Nanobody substitutions at the interface with ThiS

The starting design was a nanobody (VHH) modelled against the thiamine biosynthesis protein ThiS from Desulfobulbales, with its CDRs and one framework face lying on the target. Both the structures and the effects described here were computed, and nothing was measured in the lab.

Starting nanobody: QVQLQESGGGLVQPGGSLRLSCAASGDISSIKAVGWYRQSPGKQRELVATILSRGDSAHVYSVKGRFTISRENAKNAWYLQMNSLKPEDTGVYYCHAFLSFGRESWGQGTQVTVSS

Target: MQVRVKLLGTLPSSYRGIYPPEGLILGVPAKTTISGLVDMLGIPREQVALVTINGLLAKADDPAVENAVIKMMQHLAGG

A model of the two together, with the target as the first chain:
């Protein structure tokens, strides 16, 4: 299935490839979890504070959804 | 620590095939995912495909149906089978290991050239 992953804030610097303005368009297996997707992108999980699927807050074990826009955000820290 | 050695690059005509190999040594159990990235002339490195240690794989949409990433557990080796190669696939292909505790390792790269 296809998903679009958008990395917000500082997360593009944790991703080891070029991050395009339209986001990363990926083909993934059915039932790919949010935590699996983060690992696939090589981003340390502790850098990801919030994930939404089509604007709805998601949990690490939630499955990706066909043609979803998945947004990942860093911790909002005082540093 | 994980060390990666790439092989299998070369010169091929459009429509041809190549199989890239990435052999890992060291702390293999720390590997969470292995990915292939490519850097085309004049461009920045981009993800091509990635596979979790559990076997689930992903790819960028532009290589859908042409490239397959796989793992051979017995040899601690990962492969990128590249079919129907196009001139835009030309570049240096890097194997990348994403490790426990946010660590990573890179191979040295292998050149793939698709030219008529």
């Amino acid at each position: 299935m296809q998903v679009r992953v958008k990395l917000l804030g500082t997360l593009p610097s944790s991703y080891r490839g070029i991050y395009p303005p339209e986001g990363l368009i990926l083909g993934v297996p059915a039932k790919t979890t949010i935590s699996g997707l983060v690992d696939m992108l090589g981003i340390p999980r502790e850098q990801v504070a919030l994930v939404t699927i089509n604007g709805l807050l998601a949990k690490a074990d939630d499955p990706a959804v066909e043609n979803a826009v998945i947004k990942m955000m860093q911790h909002l820290a005082g540093g | 620590q994980v060390q990666l050695q790439e092989s299998g690059g070369g010169l091929v005509q459009p429509g041809g095939s190549l199989r890239l190999s990435c052999a890992a040594s060291g702390d293999i159990s720390s590997i969470k995912a292995v990915g292939w990235y490519r850097q085309s002339p004049g461009k920045q490195r981009e993800l091509v495909a990635t596979i979790l240690s559990r076997g689930d794989s992903a790819h960028v949409y532009s290589v859908k149906g042409r490239f397959t990433i796989s793992r051979e557990n017995a040899k601690n080796a990962w492969y990128l089978q590249m079919n129907s190669l196009k001139p835009e696939d030309t570049g240096v292909y890097y194997c990348h290991a994403f490790l426990s505790f946010g660590r990573e390792s890179w191979g040295q790269g292998t050149q793939v050239t698709v030219s008529s």

Numbering is sequential along each chain and follows no antibody scheme. The binder's K32, T50, L52 and F98 gathered around the target's helical G36, D39 and M40 and the loop that follows. The binder's H59 and Y61 made backbone hydrogen bonds to a target strand at G27 and I25, while its Y37, E104 and W106 lay against the target's R16. Each step altered the template, meaning the best design so far, and all substitutions were in the binder.

Step 1. T was changed to I at position 50 (CDR2), and E to D at position 104 (CDR3). T50 had packed on the target's M40 and hydrogen-bonded to its backbone, and E104 had formed a salt bridge with the target's R16. With both in place, predicted binding was weaker than for the template. No reliable pose emerged. Isoleucine has no hydroxyl and aspartate has a shorter reach, so either could have been responsible.

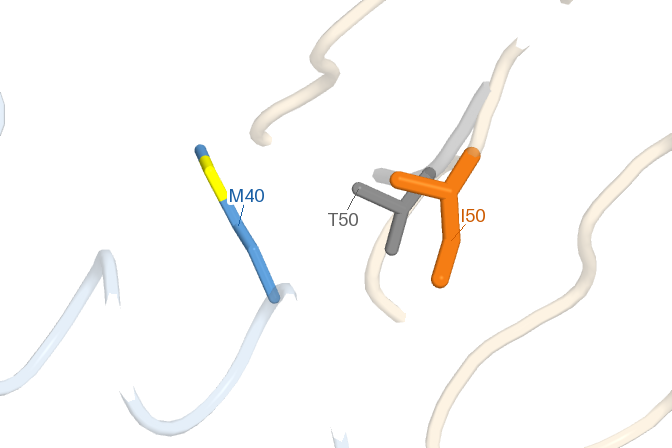
T50I beside the target's M40, with the old side chain in gray, the new one in orange and the target in blue. Dashes in these pictures mark polar contacts in a single prediction; the text follows the consensus of the predictions, so the two can differ.

Step 2. L was changed to I at position 52 (CDR2), where leucine had rested on the target's G36, D39 and M40. The computed outcome for engagement of the target was a loss, and the binder's placement became uncertain. The two residues are isomers, which suggests that shape mattered here beyond hydrophobicity.

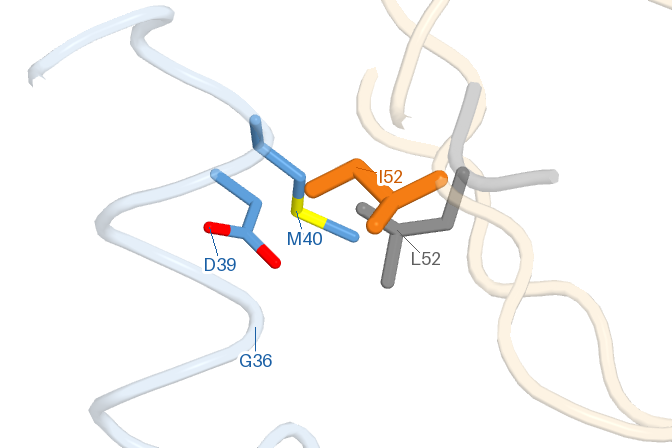
L52I laid onto the template's pose, with target G36, D39 and M40.

Step 3. L was changed to Q at position 52, and F to E at position 98 (CDR3). L52 had covered the target's helix, and F98 its D39, G42, I43 and P44. Predicted affinity went down, with no dependable pose. Both nonpolar contacts had become polar, and glutamate may also have been repelled by the target's D39.

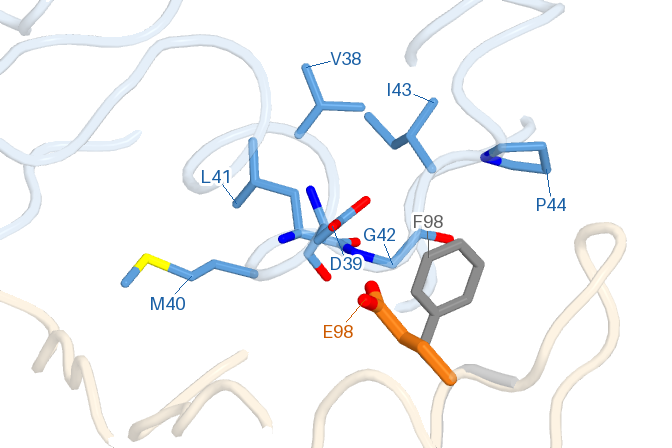
F98E laid onto the template's pose, with target residues V38 to P44.

Step 4. A was changed to S at position 33 (CDR1), and D to E at position 56 (CDR2). A33 had grazed the target's D39, and D56 its P29 and M40. The variant was classed as about neutral for predicted affinity, and the template stayed. S33 hydrogen-bonded to the backbone of target D39, while E56 brushed target P29, T32 and M40. The new bond may only have replaced one to water.

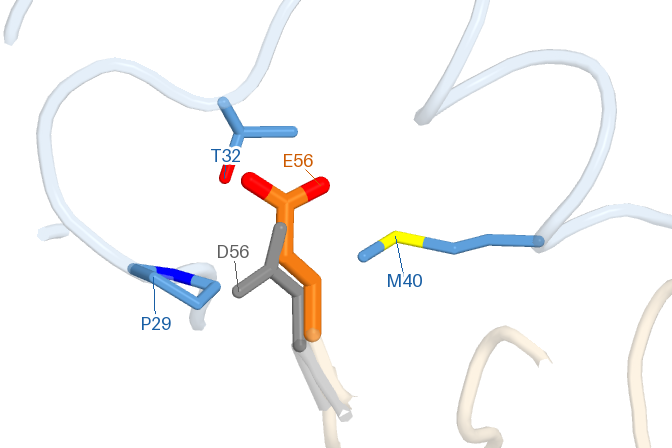
D56E near target P29, T32 and M40.

Step 5. F was changed to A at position 98, where the ring had lain across the target's D39 and G42 to P44. Once this was done, the modelled interaction was undermined and no clear pose remained. A methyl group probably left most of that surface uncovered.

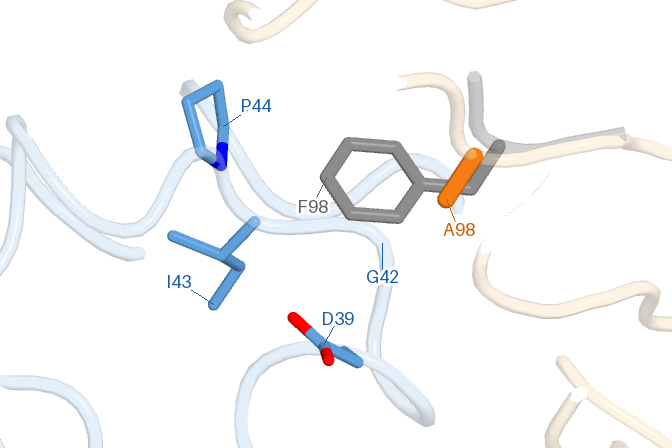
F98A with target D39, G42, I43 and P44.

Step 6. H was changed to Q at position 96 (CDR3), where histidine had only skimmed the target's R16. With Q96 in place, binding was predicted to be weaker than for the template, and the pose was unresolved. So light a contact does not explain the result.

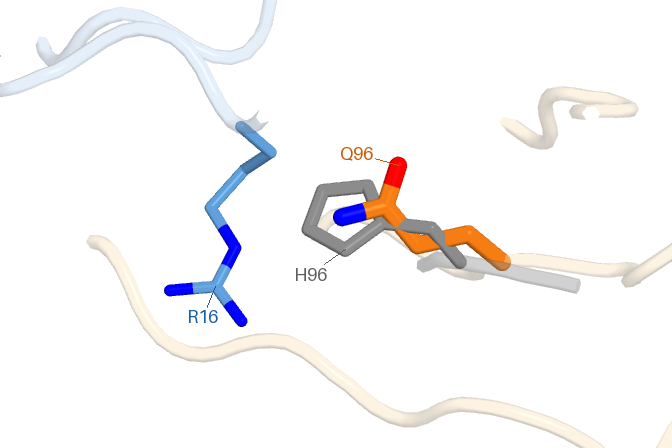
H96Q beside target R16.

Step 7. L was changed to V at position 52, and F to M at position 98, the residues that had packed on either side of the target's D39. The predicted outcome was a loss of engagement, without a trustworthy pose. Both replacements were nonpolar, but valine's shorter reach or methionine's lack of a flat ring may have spoiled the fit.

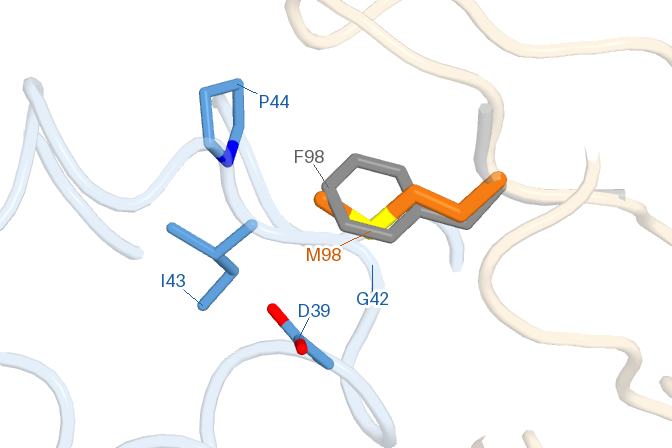
F98M laid onto the template's pose, with target D39, G42, I43 and P44.

Step 8. L was changed to T at position 52, which had sat against the target's G36, D39 and M40. Predicted affinity fell, and the binder found no settled position. Threonine is shorter, more polar and branched near the backbone, so it probably could not cover the helix as leucine had.

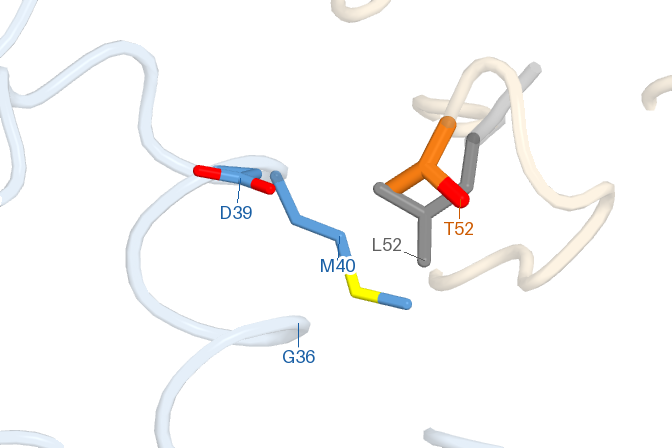
L52T with target G36, D39 and M40.

Step 9. L was changed to Y at position 52, and F to Y at position 98. The old residues had covered the target's helix and the adjoining loop, respectively. The pair was classed as reducing predicted affinity and gave no reliable pose. The ring at 52 may have been too bulky, or the added hydroxyl at 98 poorly accommodated.

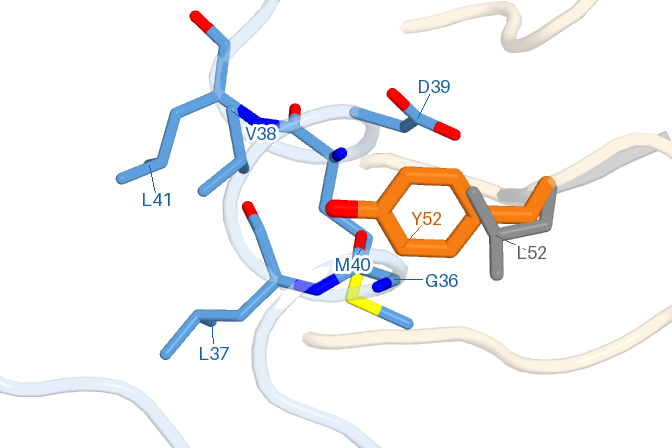
L52Y laid onto the template's pose, with target residues G36 to L41.

Step 10. L was changed to Y at position 52, and A to D at position 58 (CDR2). Both old residues had touched the target's M40, and A58 also its V28. With these made, the computed interaction was undermined and the pose became doubtful. Besides the bulk of tyrosine, a charge against two nonpolar side chains was a plausible cost.

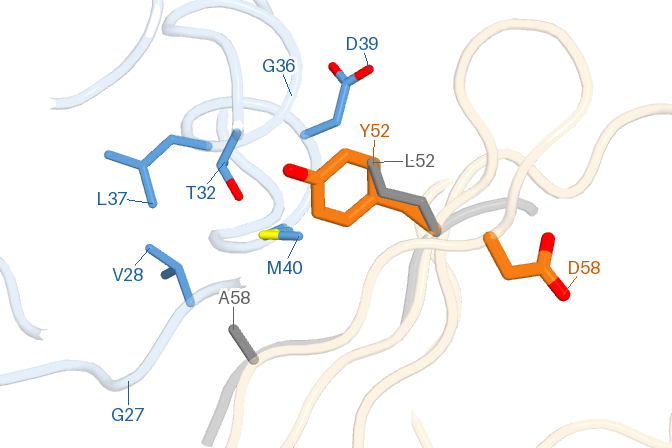
L52Y and A58D laid onto the template's pose, with target residues including V28, G36, D39 and M40.

Step 11. D was changed to R at position 56, where aspartate had made glancing contact with the target's P29 and M40. With R56 in place, predicted binding was weaker than for the template, and no firm pose was found. The broad guanidinium group may have fitted badly, but the contacts do not establish a cause.

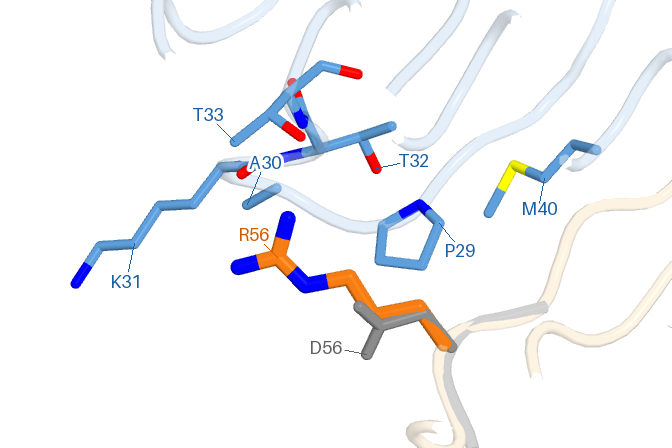
D56R laid onto the template's pose, with target P29 to T33 and M40.

Step 12. F was changed to T at position 98, which had packed on the target's D39, G42, I43 and P44. The modelled outcome was a loss, with the binder's position left uncertain. As with alanine, a small side chain probably could not span this patch.

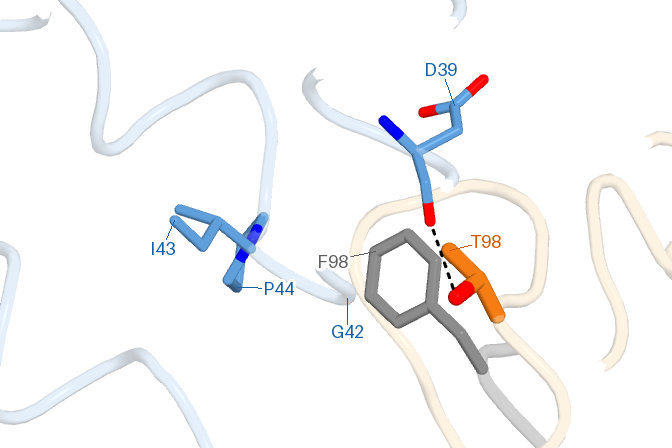
F98T with target D39, G42, I43 and P44.

Step 13. L was changed to D at position 52, on the target's G36, D39 and M40. Predicted affinity dropped, and no convincing pose formed. The substitution likely gave up nonpolar packing while bringing a negative charge close to the target's D39.

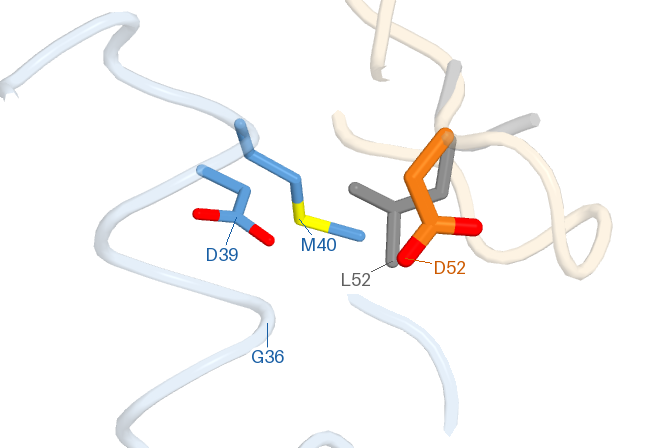
L52D laid onto the template's pose, with target G36, D39 and M40.

Step 14. S was changed to D at position 57 (CDR2), and E to S at position 104. S57 had lightly touched the target's G27, V28, P29 and M40, and E104 had paired with its R16. The prediction classed the variant as affinity-reducing, with no dependable pose. Aspartate may have suited the largely nonpolar patch poorly, or serine may have been too short to lie along the arginine.

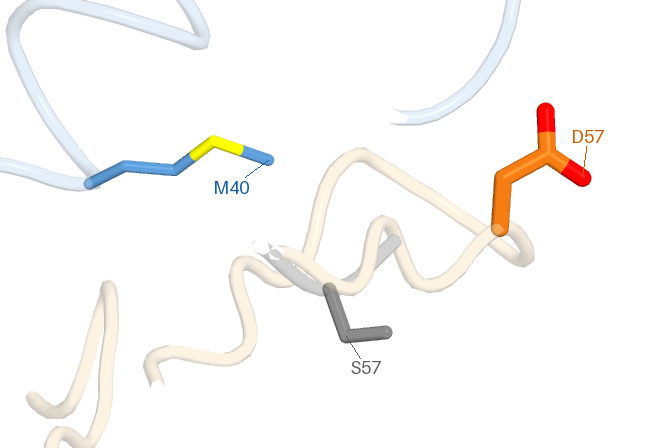
S57D laid onto the template's pose, with target M40.

Step 15. E was changed to W at position 104, where glutamate had both packed against and salt-bridged the target's R16. Once this was done, the predicted interaction was strengthened, and the variant became the template. W104 packed on that arginine, and the binder's H96 now did too. An indole can offer arginine a broad surface and a cation–π interaction, which may have outweighed the lost salt bridge. The shorter aspartate and serine could offer neither.

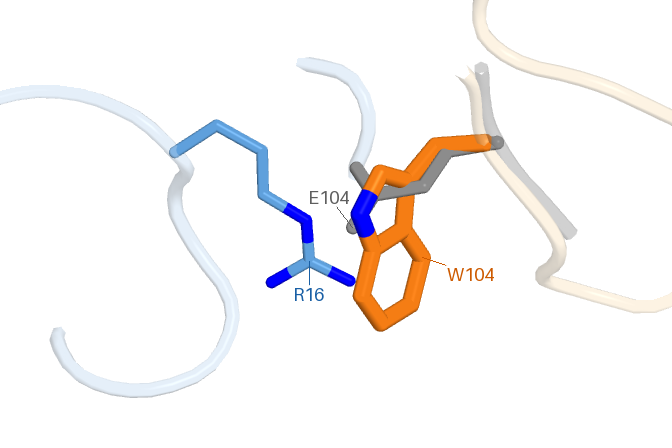
E104W against target R16.

Step 16. R was changed to E at position 54 (CDR2), and D to K at position 56. R54 had just reached the target's T33, and D56 had brushed its P29 and M40. With both in place, predicted binding was stronger than for the template, and both were carried forward. E54 had no steady target contact, K56 packed on target P29 and T32, and the binder's A58 lost its packing on target V28. Lysine's slender chain may have fitted where arginine had not, though the contribution of E54 could not be separated.

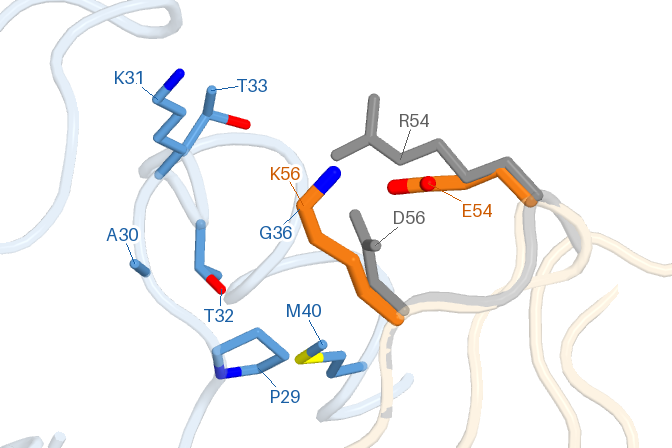
D56K and R54E with target P29 to T33, G36 and M40.

Step 17. S was changed to A at position 57, and F to K at position 101 (CDR3). S57 had grazed the target's G27 to P29 and M40, while F101 had no lasting target contact. The computed outcome was an improvement, and both substitutions joined the template. A57 touched the same residues just as lightly, and K101 made no steady contact either, so the contacts do not account for the gain.

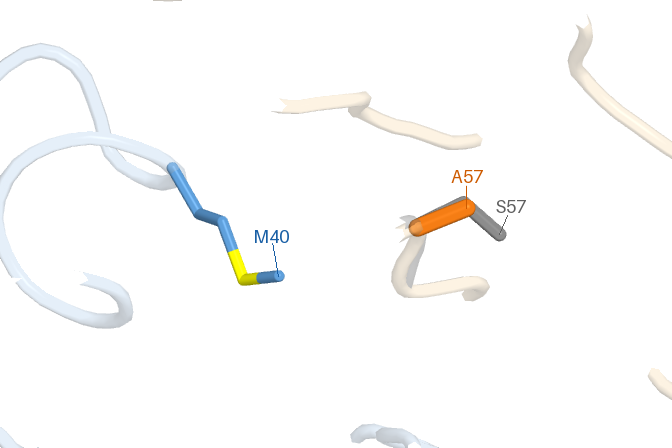
S57A near target M40.

Step 18. A was changed to R at position 58, where alanine had packed on the target's M40. Predicted affinity went down sharply, no reliable pose remained, and the template was kept. Together with the earlier aspartate variant, this suggests a tight site with little room for a larger, charged residue.

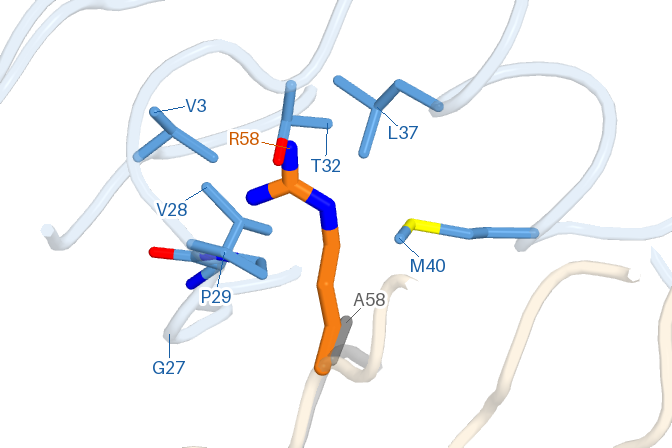
A58R laid onto the template's pose, with target residues including V28, P29 and M40.

Step 19. K was changed to I at position 32 (CDR1), and K to D at position 56. K32 had formed a salt bridge with the target's D39 while lying near the like charge of its R45, and K56 had packed on its P29 and T32. The pair was classed as strongly reducing predicted affinity and was not kept. I32 packed on target D39 without a salt bridge, and D56 held target P29 but not T32. Either lost contact could have contributed.

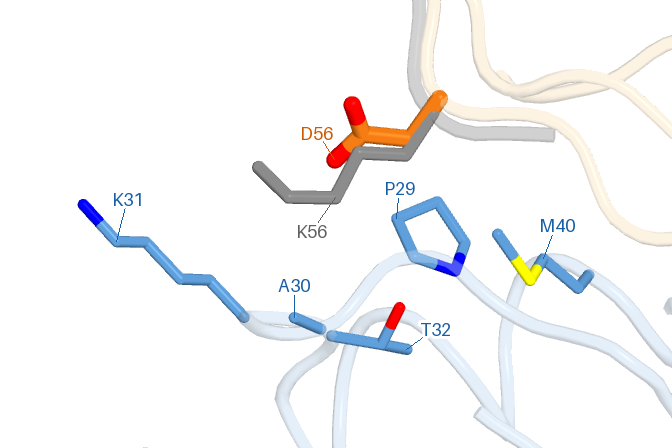
K56D with target P29 to T32 and M40.

The best design was the template left by step 17. It carried R to E at position 54, D to K at 56, S to A at 57, F to K at 101 and E to W at 104. Its predicted binding was far better than that of the starting design, and its interface was modelled with confidence.

Final nanobody: QVQLQESGGGLVQPGGSLRLSCAASGDISSIKAVGWYRQSPGKQRELVATILSEGKAAHVYSVKGRFTISRENAKNAWYLQMNSLKPEDTGVYYCHAFLSKGRWSWGQGTQVTVSS

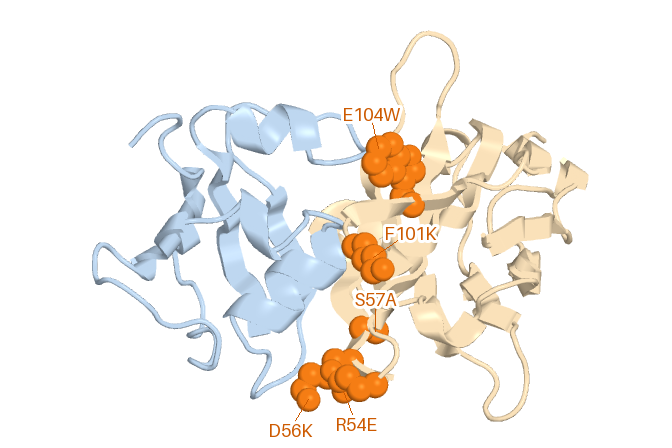
The whole final complex, with the target in pale blue, the binder in pale orange and the side chains that differ from the start as orange spheres.

The predictions favored closely fitted nonpolar side chains around the target's G36 to P44: leucine at binder position 52 and phenylalanine at 98. Every variant that replaced either fared worse, even with a similar residue. At the target's R16 they favored rings, with tryptophan at binder position 104 and histidine at 96 alongside Y37 and W106. Against the target's M40 they favored a small residue, alanine, at binder position 58.

Support was less direct for the binder's T50 hydrogen bond to the backbone of target M40, its K32 salt bridge to target D39 and its K56 packing on target P29 and T32, since these were only tested in paired substitutions. The same held for E54, A57 and K101 in the binder. The backbone bonds from binder positions 45, 59 and 61 to target I18, G27 and I25 persisted but were never probed. On these predictions, a binder should avoid polar or differently shaped residues at 52 and 98, bulk or charge at 58, arginine at 56 and probably short side chains at 104.